# Shaping a nanobody against a bacterial DUF4326 domain-containing protein

A helical tryptophan, touched by all three binding loops of the starting nanobody, marks this site on a bacterial DUF4326 domain-containing protein. All structures, and the effect of every change, come from computational prediction rather than measurement.

Target: MIKIIKINKYKRLVNEYYIGRNFGNLEGSVLGNKFKINRDGDRKEVIEKYRKWLWKEVKKKEGKVWNELMMLVKEVKAGKDIYLSCWCKPLECHGDVIKSCIEWLIKEGH

Starting nanobody: QVQLQESGGGLVQAGGSLRLSCAASGNIDDIIYTGWYRQAPGKERELVASISYFGRTEYADSVKGRFTISRDNAKNTVYLQMNSLKPEDTAVYYCAAGLAFGGDRGRRRPRYYDYWGQGTQVTVSS

This is the structural model for those sequences.
């Protein structure tokens, strides 16, 4: 199971993977959303841009983004529940795109 | 926008074969599923076969071993080879395409396929 949660930096969970950008001492993820609300559009438009960006990365089947996704796929296939954490919940965010991507990659036999 | 153009339908005797084609054009870069659906009179539209960007295929149980879906990436065209056709295969066949990571889970549902062709009639006489 893959859950998207709001990060609590003082109470991190087992099998929690931060998917946000750099924030203070919290190191950003290669899956962090490169697109910003207002600068790149509203929330829906930003998520759409992220979806297209992620698809371009997935098509490569190599590189830092691919390797991170394969690690997450391996954890889910091992039967683990994983928690993708970001600052945006309960609002829709790029985490929803990442979840759909991992589920698709598993269906593809990865 | 994506445009899907179907061809290859027609009338055929039971036991015969047909090959359907679905040519995709437009903004096709993020299509990750192309599928064939069919609808017989008085029935719900049902999945026949699908192929993913990486080539994974799925088939309805009723067509396994008789139908083969394939893709030619150079032509942006998906084919459905239909062999050993039966009268119960008579239907309008629709091509559909779905976009990457649009919130779908597992198999793509017809309502999450973002684009549909107009359909091509396949009639199998006994």
């Amino acid at each position: 199971m893959i859950k998207i949660i709001k990060i609590n930096k003082y109470k991190r969970l087992v099998n929690e993977y931060y998917i946000g950008r750099n924030f203070g001492n919290l190191e950003g993820s290669v899956l962090g959303n490169k697109f910003k609300i207002n600068r790149d559009g509203d929330r829906k438009e930003v998520i759409e841009k992220y979806r297209k960006w992620l698809w371009k990365e997935v098509k490569k089947k190599e590189g830092k983004v691919w390797n991170e996704l394969m690690m997450l796929v391996k954890e889910v296939k091992a039967g683990k529940d994983i928690y993708l954490s970001c600052w945006c919940k309960p609002l829709e965010c790029h985490g929803d795109v990442i979840k759909s991507c991992i589920e698709w990659l598993i269906k593809e036999g990865h | 926008q994506v445009q899907l153009q179907e061809s290859g339908g027609g009338l055929v005797q039971a036991g015969g074969s047909l090959r359907l084609s679905c040519a995709a054009s437009g903004n096709i870069d993020d299509i990750i599923y192309t599928g064939w659906y069919r609808q017989a009179p008085g029935k719900e539209r049902e999945l026949v076969a699908s192929i993913s960007y990486f080539g994974r295929t799925e088939y309805a149980d009723s067509v396994k071993g008789r139908f083969t879906i394939s893709r030619d990436n150079a032509k942006n065209t998906v084919y459905l080879q239909m062999n050993s056709l039966k009268p119960e295969d008579t239907a309008v066949y629709y091509c559909a395409a779905g976009l990457a990571f649009g919130g779908d889970r597992g198999r793509r549902r017809p309502r999450y396929y973002d684009y549909w062709g107009q359909g091509t009639q396949v009639t199998v006489s006994s």

Numbering is sequential along each chain, without an antibody scheme. The tryptophan is target W55, and a second one, W104, shares the site. The starting nanobody is the first lead.

## 1. Y33P, F54I, R107S

With Y33P, F54I and R107S, the mutant is a poorer predicted binder than the start. In CDR1, proline gives up tyrosine's hydrogen bond and packing with target W104. In CDR2, I54 trades target K61 and W104 for E108. Position 107 in CDR3 has no lasting contact either way, so the two lost rings are likelier causes.

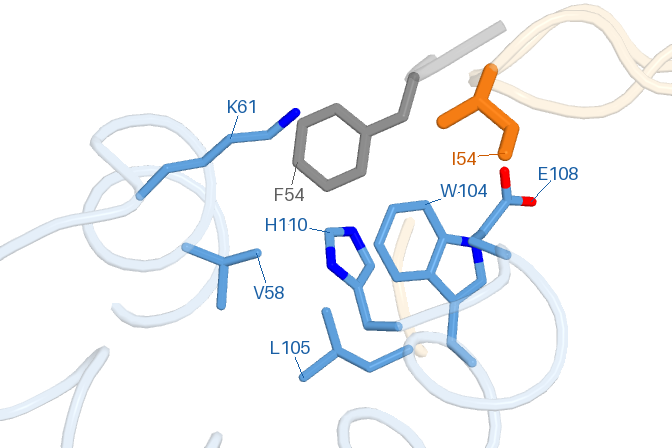
F54I is shown with the old side chain gray, the new one orange, and target residues including K61, W104 and E108 blue. Dashes in these pictures mark polar contacts in a single prediction; the discussion ignores those that don't recur across predictions.

## 2. D30N, S52P, R56E

D30N, S52P and R56E give a mutant predicted to bind far worse, with no reliable placement on the target. In the current lead, D30 forms a salt bridge with target R51, S52 hydrogen-bonds to target E108, and R56 to the backbone of target K107. The changes remove the groups responsible and may put an acid beside target E108.

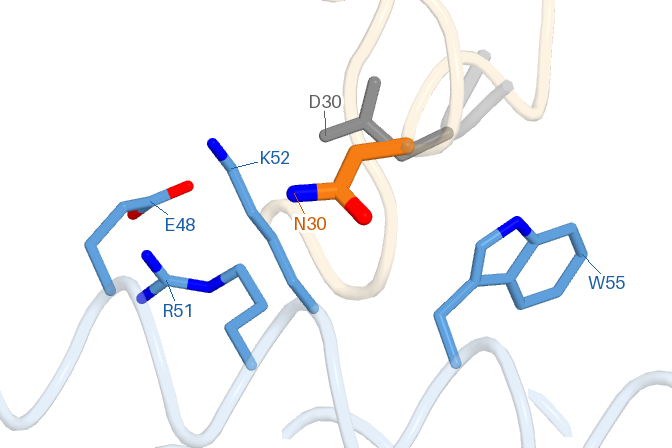
D30N is shown with target E48, R51, K52 and W55.

## 3. F54N, G102P, R105G

F54N, G102P and R105G leave predicted binding about the same. N54 hydrogen-bonds to target K61 and leaves target W104, which P102 in CDR3 now touches, perhaps in compensation. The nanobody shifts, moving D30's salt bridge from target R51 to K52. The changes are not kept.

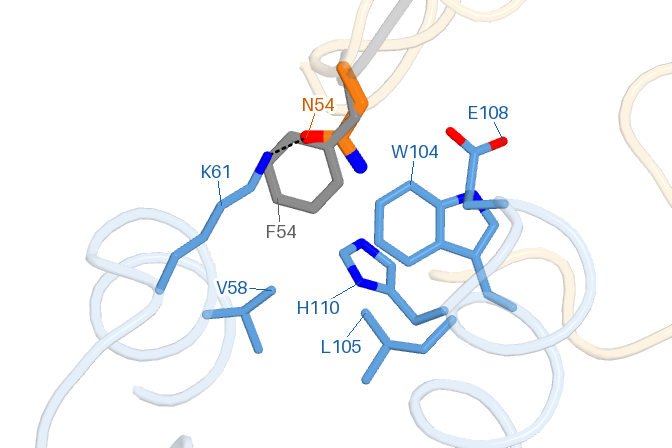
F54N is shown with target K61, W104 and E108.

## 4. D30N, F54R

Pairing D30N with F54R makes a far poorer predicted binder. The first removes the charge facing target R51, and the second puts a positive charge where a ring lay against target K61. Repulsion is plausible, but the modelled complex is too uncertain to confirm it.

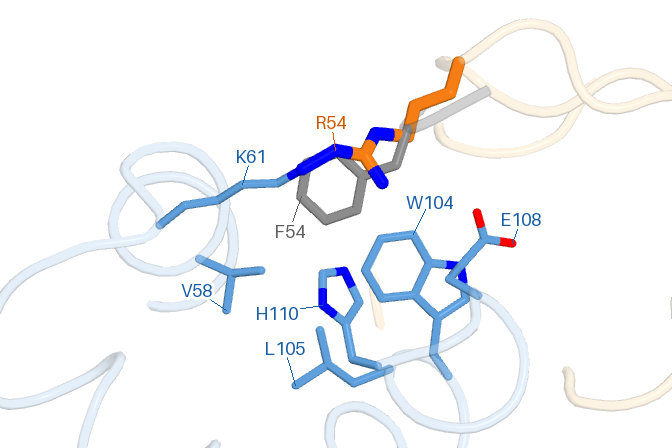
F54R is shown with target V58, K61 and W104.

## 5. R56G, F101L, G103A

The R56G, F101L and G103A mutant is predicted to bind far worse, and its position is unresolved. In the current lead, F101 of CDR3 sits in a pocket formed by target R51, L54, W55, V58, V97, S100, C101 and W104. Leucine probably underfills it, while G56 has no side chain to lay against target K107 and E108.

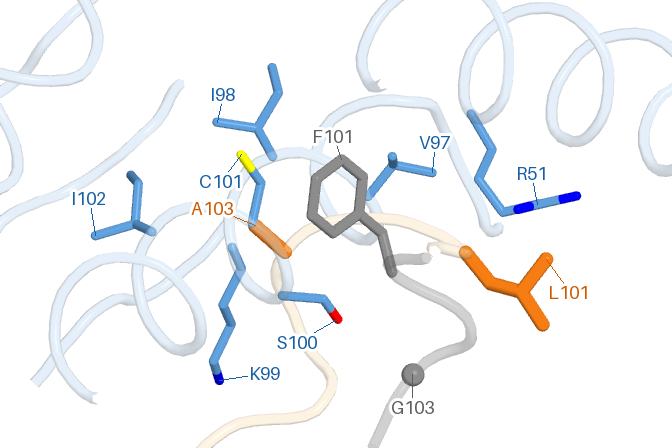
F101L and G103A are overlaid on the earlier pose, with target R51, V97, S100 and C101.

## 6. I32R, L99K

Together, I32R and L99K yield a much poorer predicted binder. R32 still lies against target W55 and W104, while K99 loses leucine's glancing contact with target R51. Contacts change little, so the cost may come from crowding a charge between the tryptophans or placing another near the arginine.

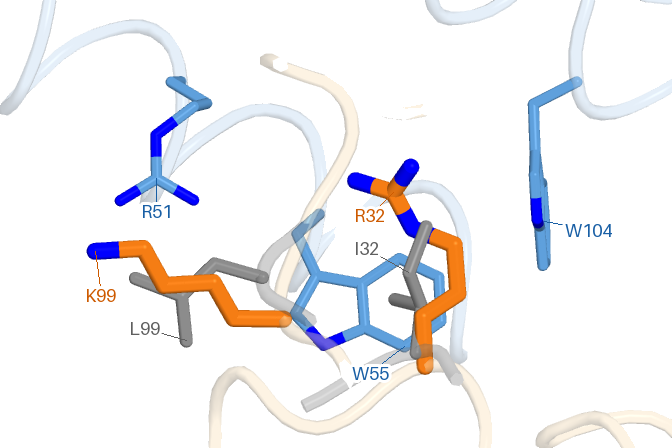
I32R and L99K are shown with target R51, W55 and W104.

## 7. Y53F, G55R, D104H

With Y53F, G55R and D104H, the mutant is predicted to bind about as well as the current lead, which stays. F53 rests on target W55 and K59 as tyrosine does, suggesting that the hydroxyl is dispensable. Neither R55 nor H104 engages the target consistently.

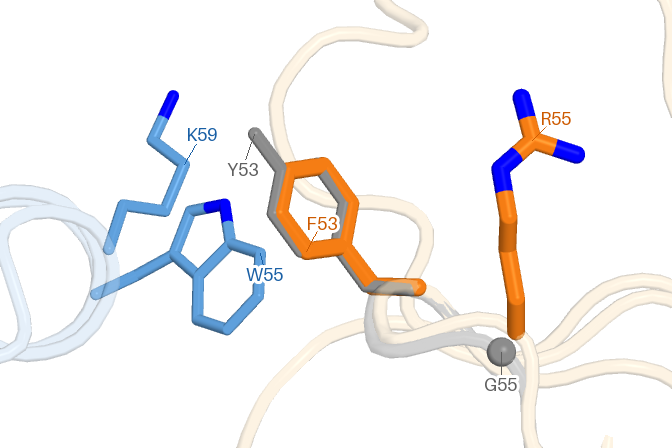
Y53F and G55R are shown with target W55 and K59.

## 8. Y33W, R56L, G103N

Y33W, R56L and G103N produce a far poorer predicted binder with no dependable pose. Leucine cannot make arginine's hydrogen bond to the target K107 backbone. The larger residues at binder positions 33 and 103 may also crowd target W104 and S100, respectively.

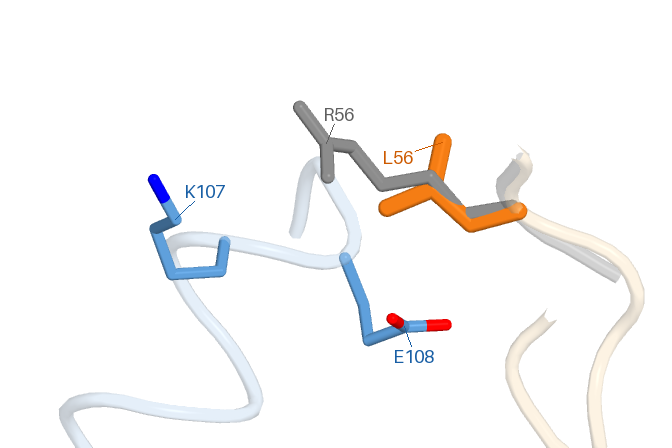
R56L is overlaid on the earlier pose, with target K107 and E108.

## 9. D30S, F101Q

Carrying D30S and F101Q, the nanobody is predicted to bind far worse and cannot be placed with confidence. Serine cannot form a salt bridge with target R51, and polar glutamine seems ill suited to the largely hydrophobic pocket that phenylalanine fills.

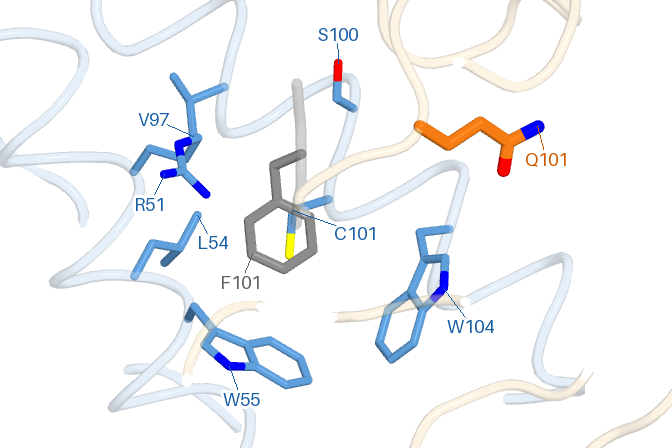
F101Q is overlaid on the earlier pose, with target L54, W55, V97 and W104.

## 10. I32A, R105Y, P110E

I32A, R105Y and P110E make a better predicted binder, which becomes the current lead. A32 keeps both target tryptophans in contact despite its smaller size. In CDR3, Y105 reaches target I47 where arginine had no stable partner, and position 110 stays out of contact. Binder L99 also settles against target R51. Added packing or relieved crowding could explain the gain.

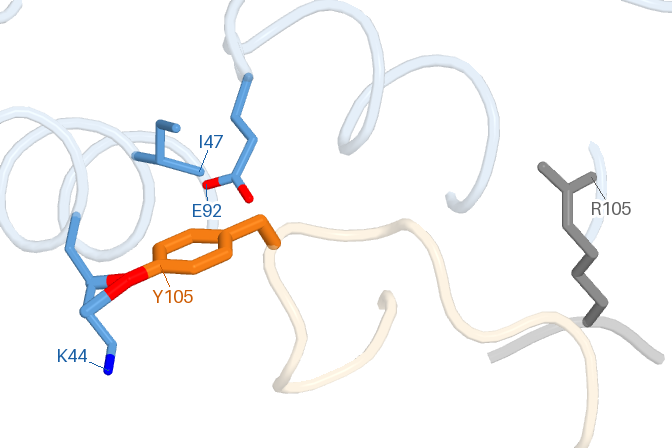
R105Y is shown with target K44, I47 and E92, with the old binder overlaid on the new pose.

## 11. L99V, G102R, G106A

Adding L99V, G102R and G106A gives a mutant predicted to bind better, and all three carry forward. R102 forms a salt bridge with target E48 that glycine cannot, plausibly outweighing the like charge of nearby target R51. V99 keeps its contact with that arginine, while A106 loses a faint one with target S100. Elsewhere in CDR3, the G103 backbone hydrogen-bonds to target S100, and Y105 moves from target I47 to W104.

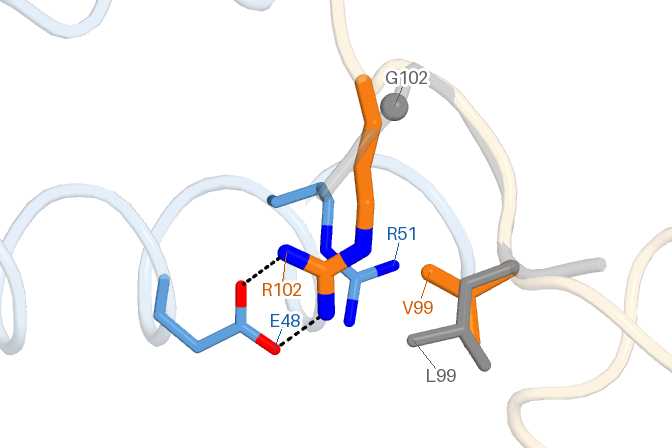
G102R and L99V are shown with target E48 and R51.

## 12. S52K, F54H, Y105H

The S52K, F54H and Y105H mutant is a poorer predicted binder than the current lead. K52 replaces a hydrogen bond to target E108 with a salt bridge, but both histidines disengage. Position 54 leaves target V58 and K61, and position 105 leaves target W104, K107 and E108. Those losses probably outweigh the new charge pair.

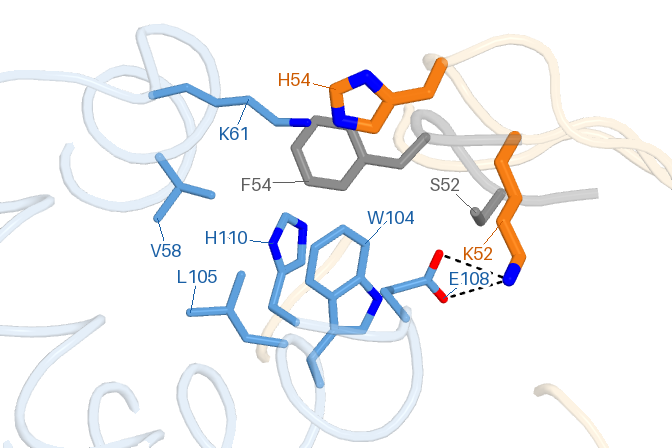
F54H and S52K are shown with target V58, K61, W104 and E108.

## 13. D29N, F54Y, R107N

With D29N, F54Y and R107N, the nanobody is predicted to bind worse. N29 retains its backbone hydrogen bonds, and N107 loses only a marginal contact with target E108. Y54 hydrogen-bonds to the target V58 backbone and spreads onto target W104, E108 and H110, while D30 switches from target R51 to K52. These contacts do not clearly explain the decline.

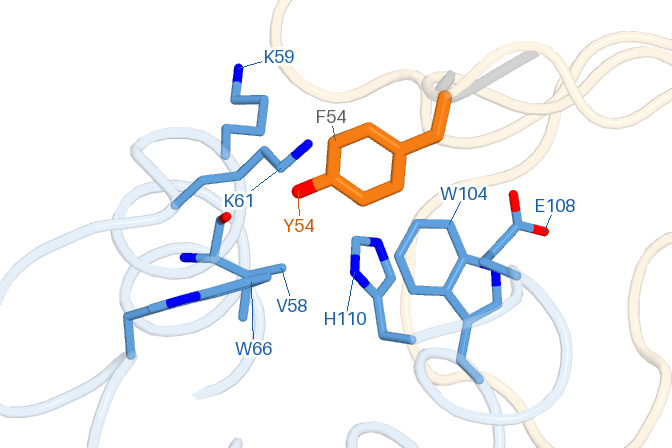
F54Y is shown with target V58, K61, W104, E108 and H110.

## 14. A100S, F101L, R102W

A100S, F101L and R102W result in a far poorer predicted binder. Binder S100 keeps the backbone hydrogen bond to target R51, but L101 touches only C101 of the target pocket. W102 lies against target R51 and forfeits the salt bridge to target E48. The emptier pocket and the lost charge pair may both contribute.

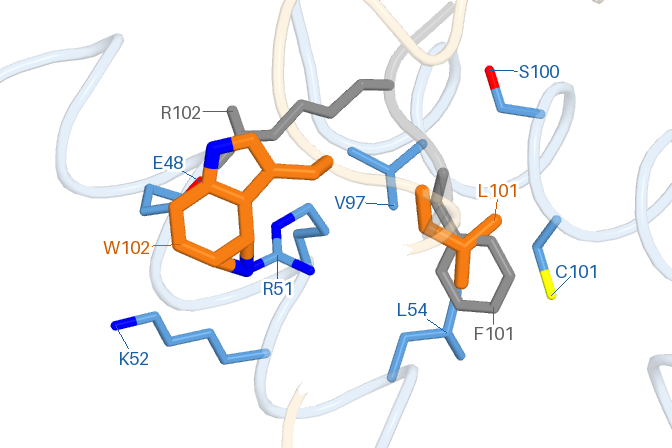
F101L and R102W are shown with target E48, R51, L54, V97 and C101.

## 15. Y33I, V99L

The mutant with Y33I and the reversion V99L is predicted to bind better and becomes the current lead. Y33 by now only grazes target W104, and I33 makes no lasting contact. L99 touches target R51 more lightly than valine does. The benefit may therefore be indirect: D30 regains target W55, F54 reaches target K59, and the F101 backbone hydrogen-bonds to target S100, although some other contacts lapse.

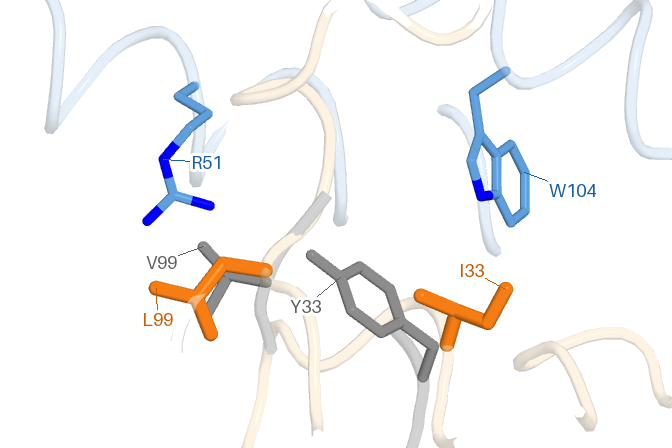
V99L and Y33I are shown with target R51 and W104.

## 16. I31G, S52E, R56K

Combining I31G, S52E and R56K gives a much poorer predicted binder. E52 sets a negative charge against target E108 where serine offered a hydrogen bond. K56 stays positive yet loses target K107 and E108, suggesting that charge alone cannot replace arginine. G31 gives up a slight touch on target W55.

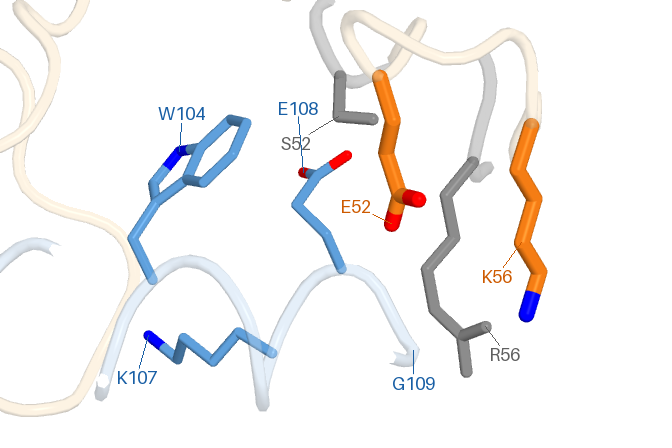
R56K and S52E are shown with target W104, K107 and E108.

## What the predictions favor

The best design is mutant 15, a far better predicted binder than the start. It carries I32A, Y33I, G102R, R105Y, G106A and P110E.

Final nanobody: QVQLQESGGGLVQAGGSLRLSCAASGNIDDIAITGWYRQAPGKERELVASISYFGRTEYADSVKGRFTISRDNAKNTVYLQMNSLKPEDTAVYYCAAGLAFRGDYARRRERYYDYWGQGTQVTVSS

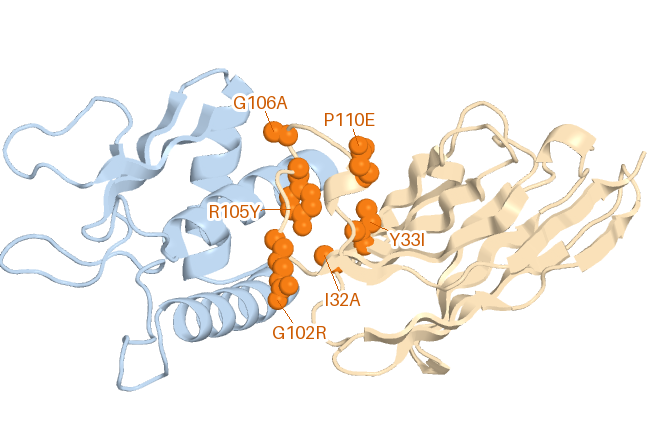
The final complex is shown with the target pale blue, the binder pale orange, and side chains that differ from the start as orange spheres.

No mutant isolates a single change, so preferences at individual positions are inferences. The predictions favor phenylalanine at binder position 101, filling the pocket lined by target W55 and W104. Around it, they favor a small nonpolar residue at 32, an aromatic ring at 53 and phenylalanine at 54, though asparagine is tolerated there in one combination.

At the rim, the favored binder pairs D30 with target R51, R102 with target E48, S52 with target E108, and R56 with the target K107 backbone. Its Y105 lies along target S100, E103 and W104.

The predictions argue against smaller or polar residues at binder position 101, positive charges at 32 and 99 together, an acid facing target E108, and replacing D30 or R56.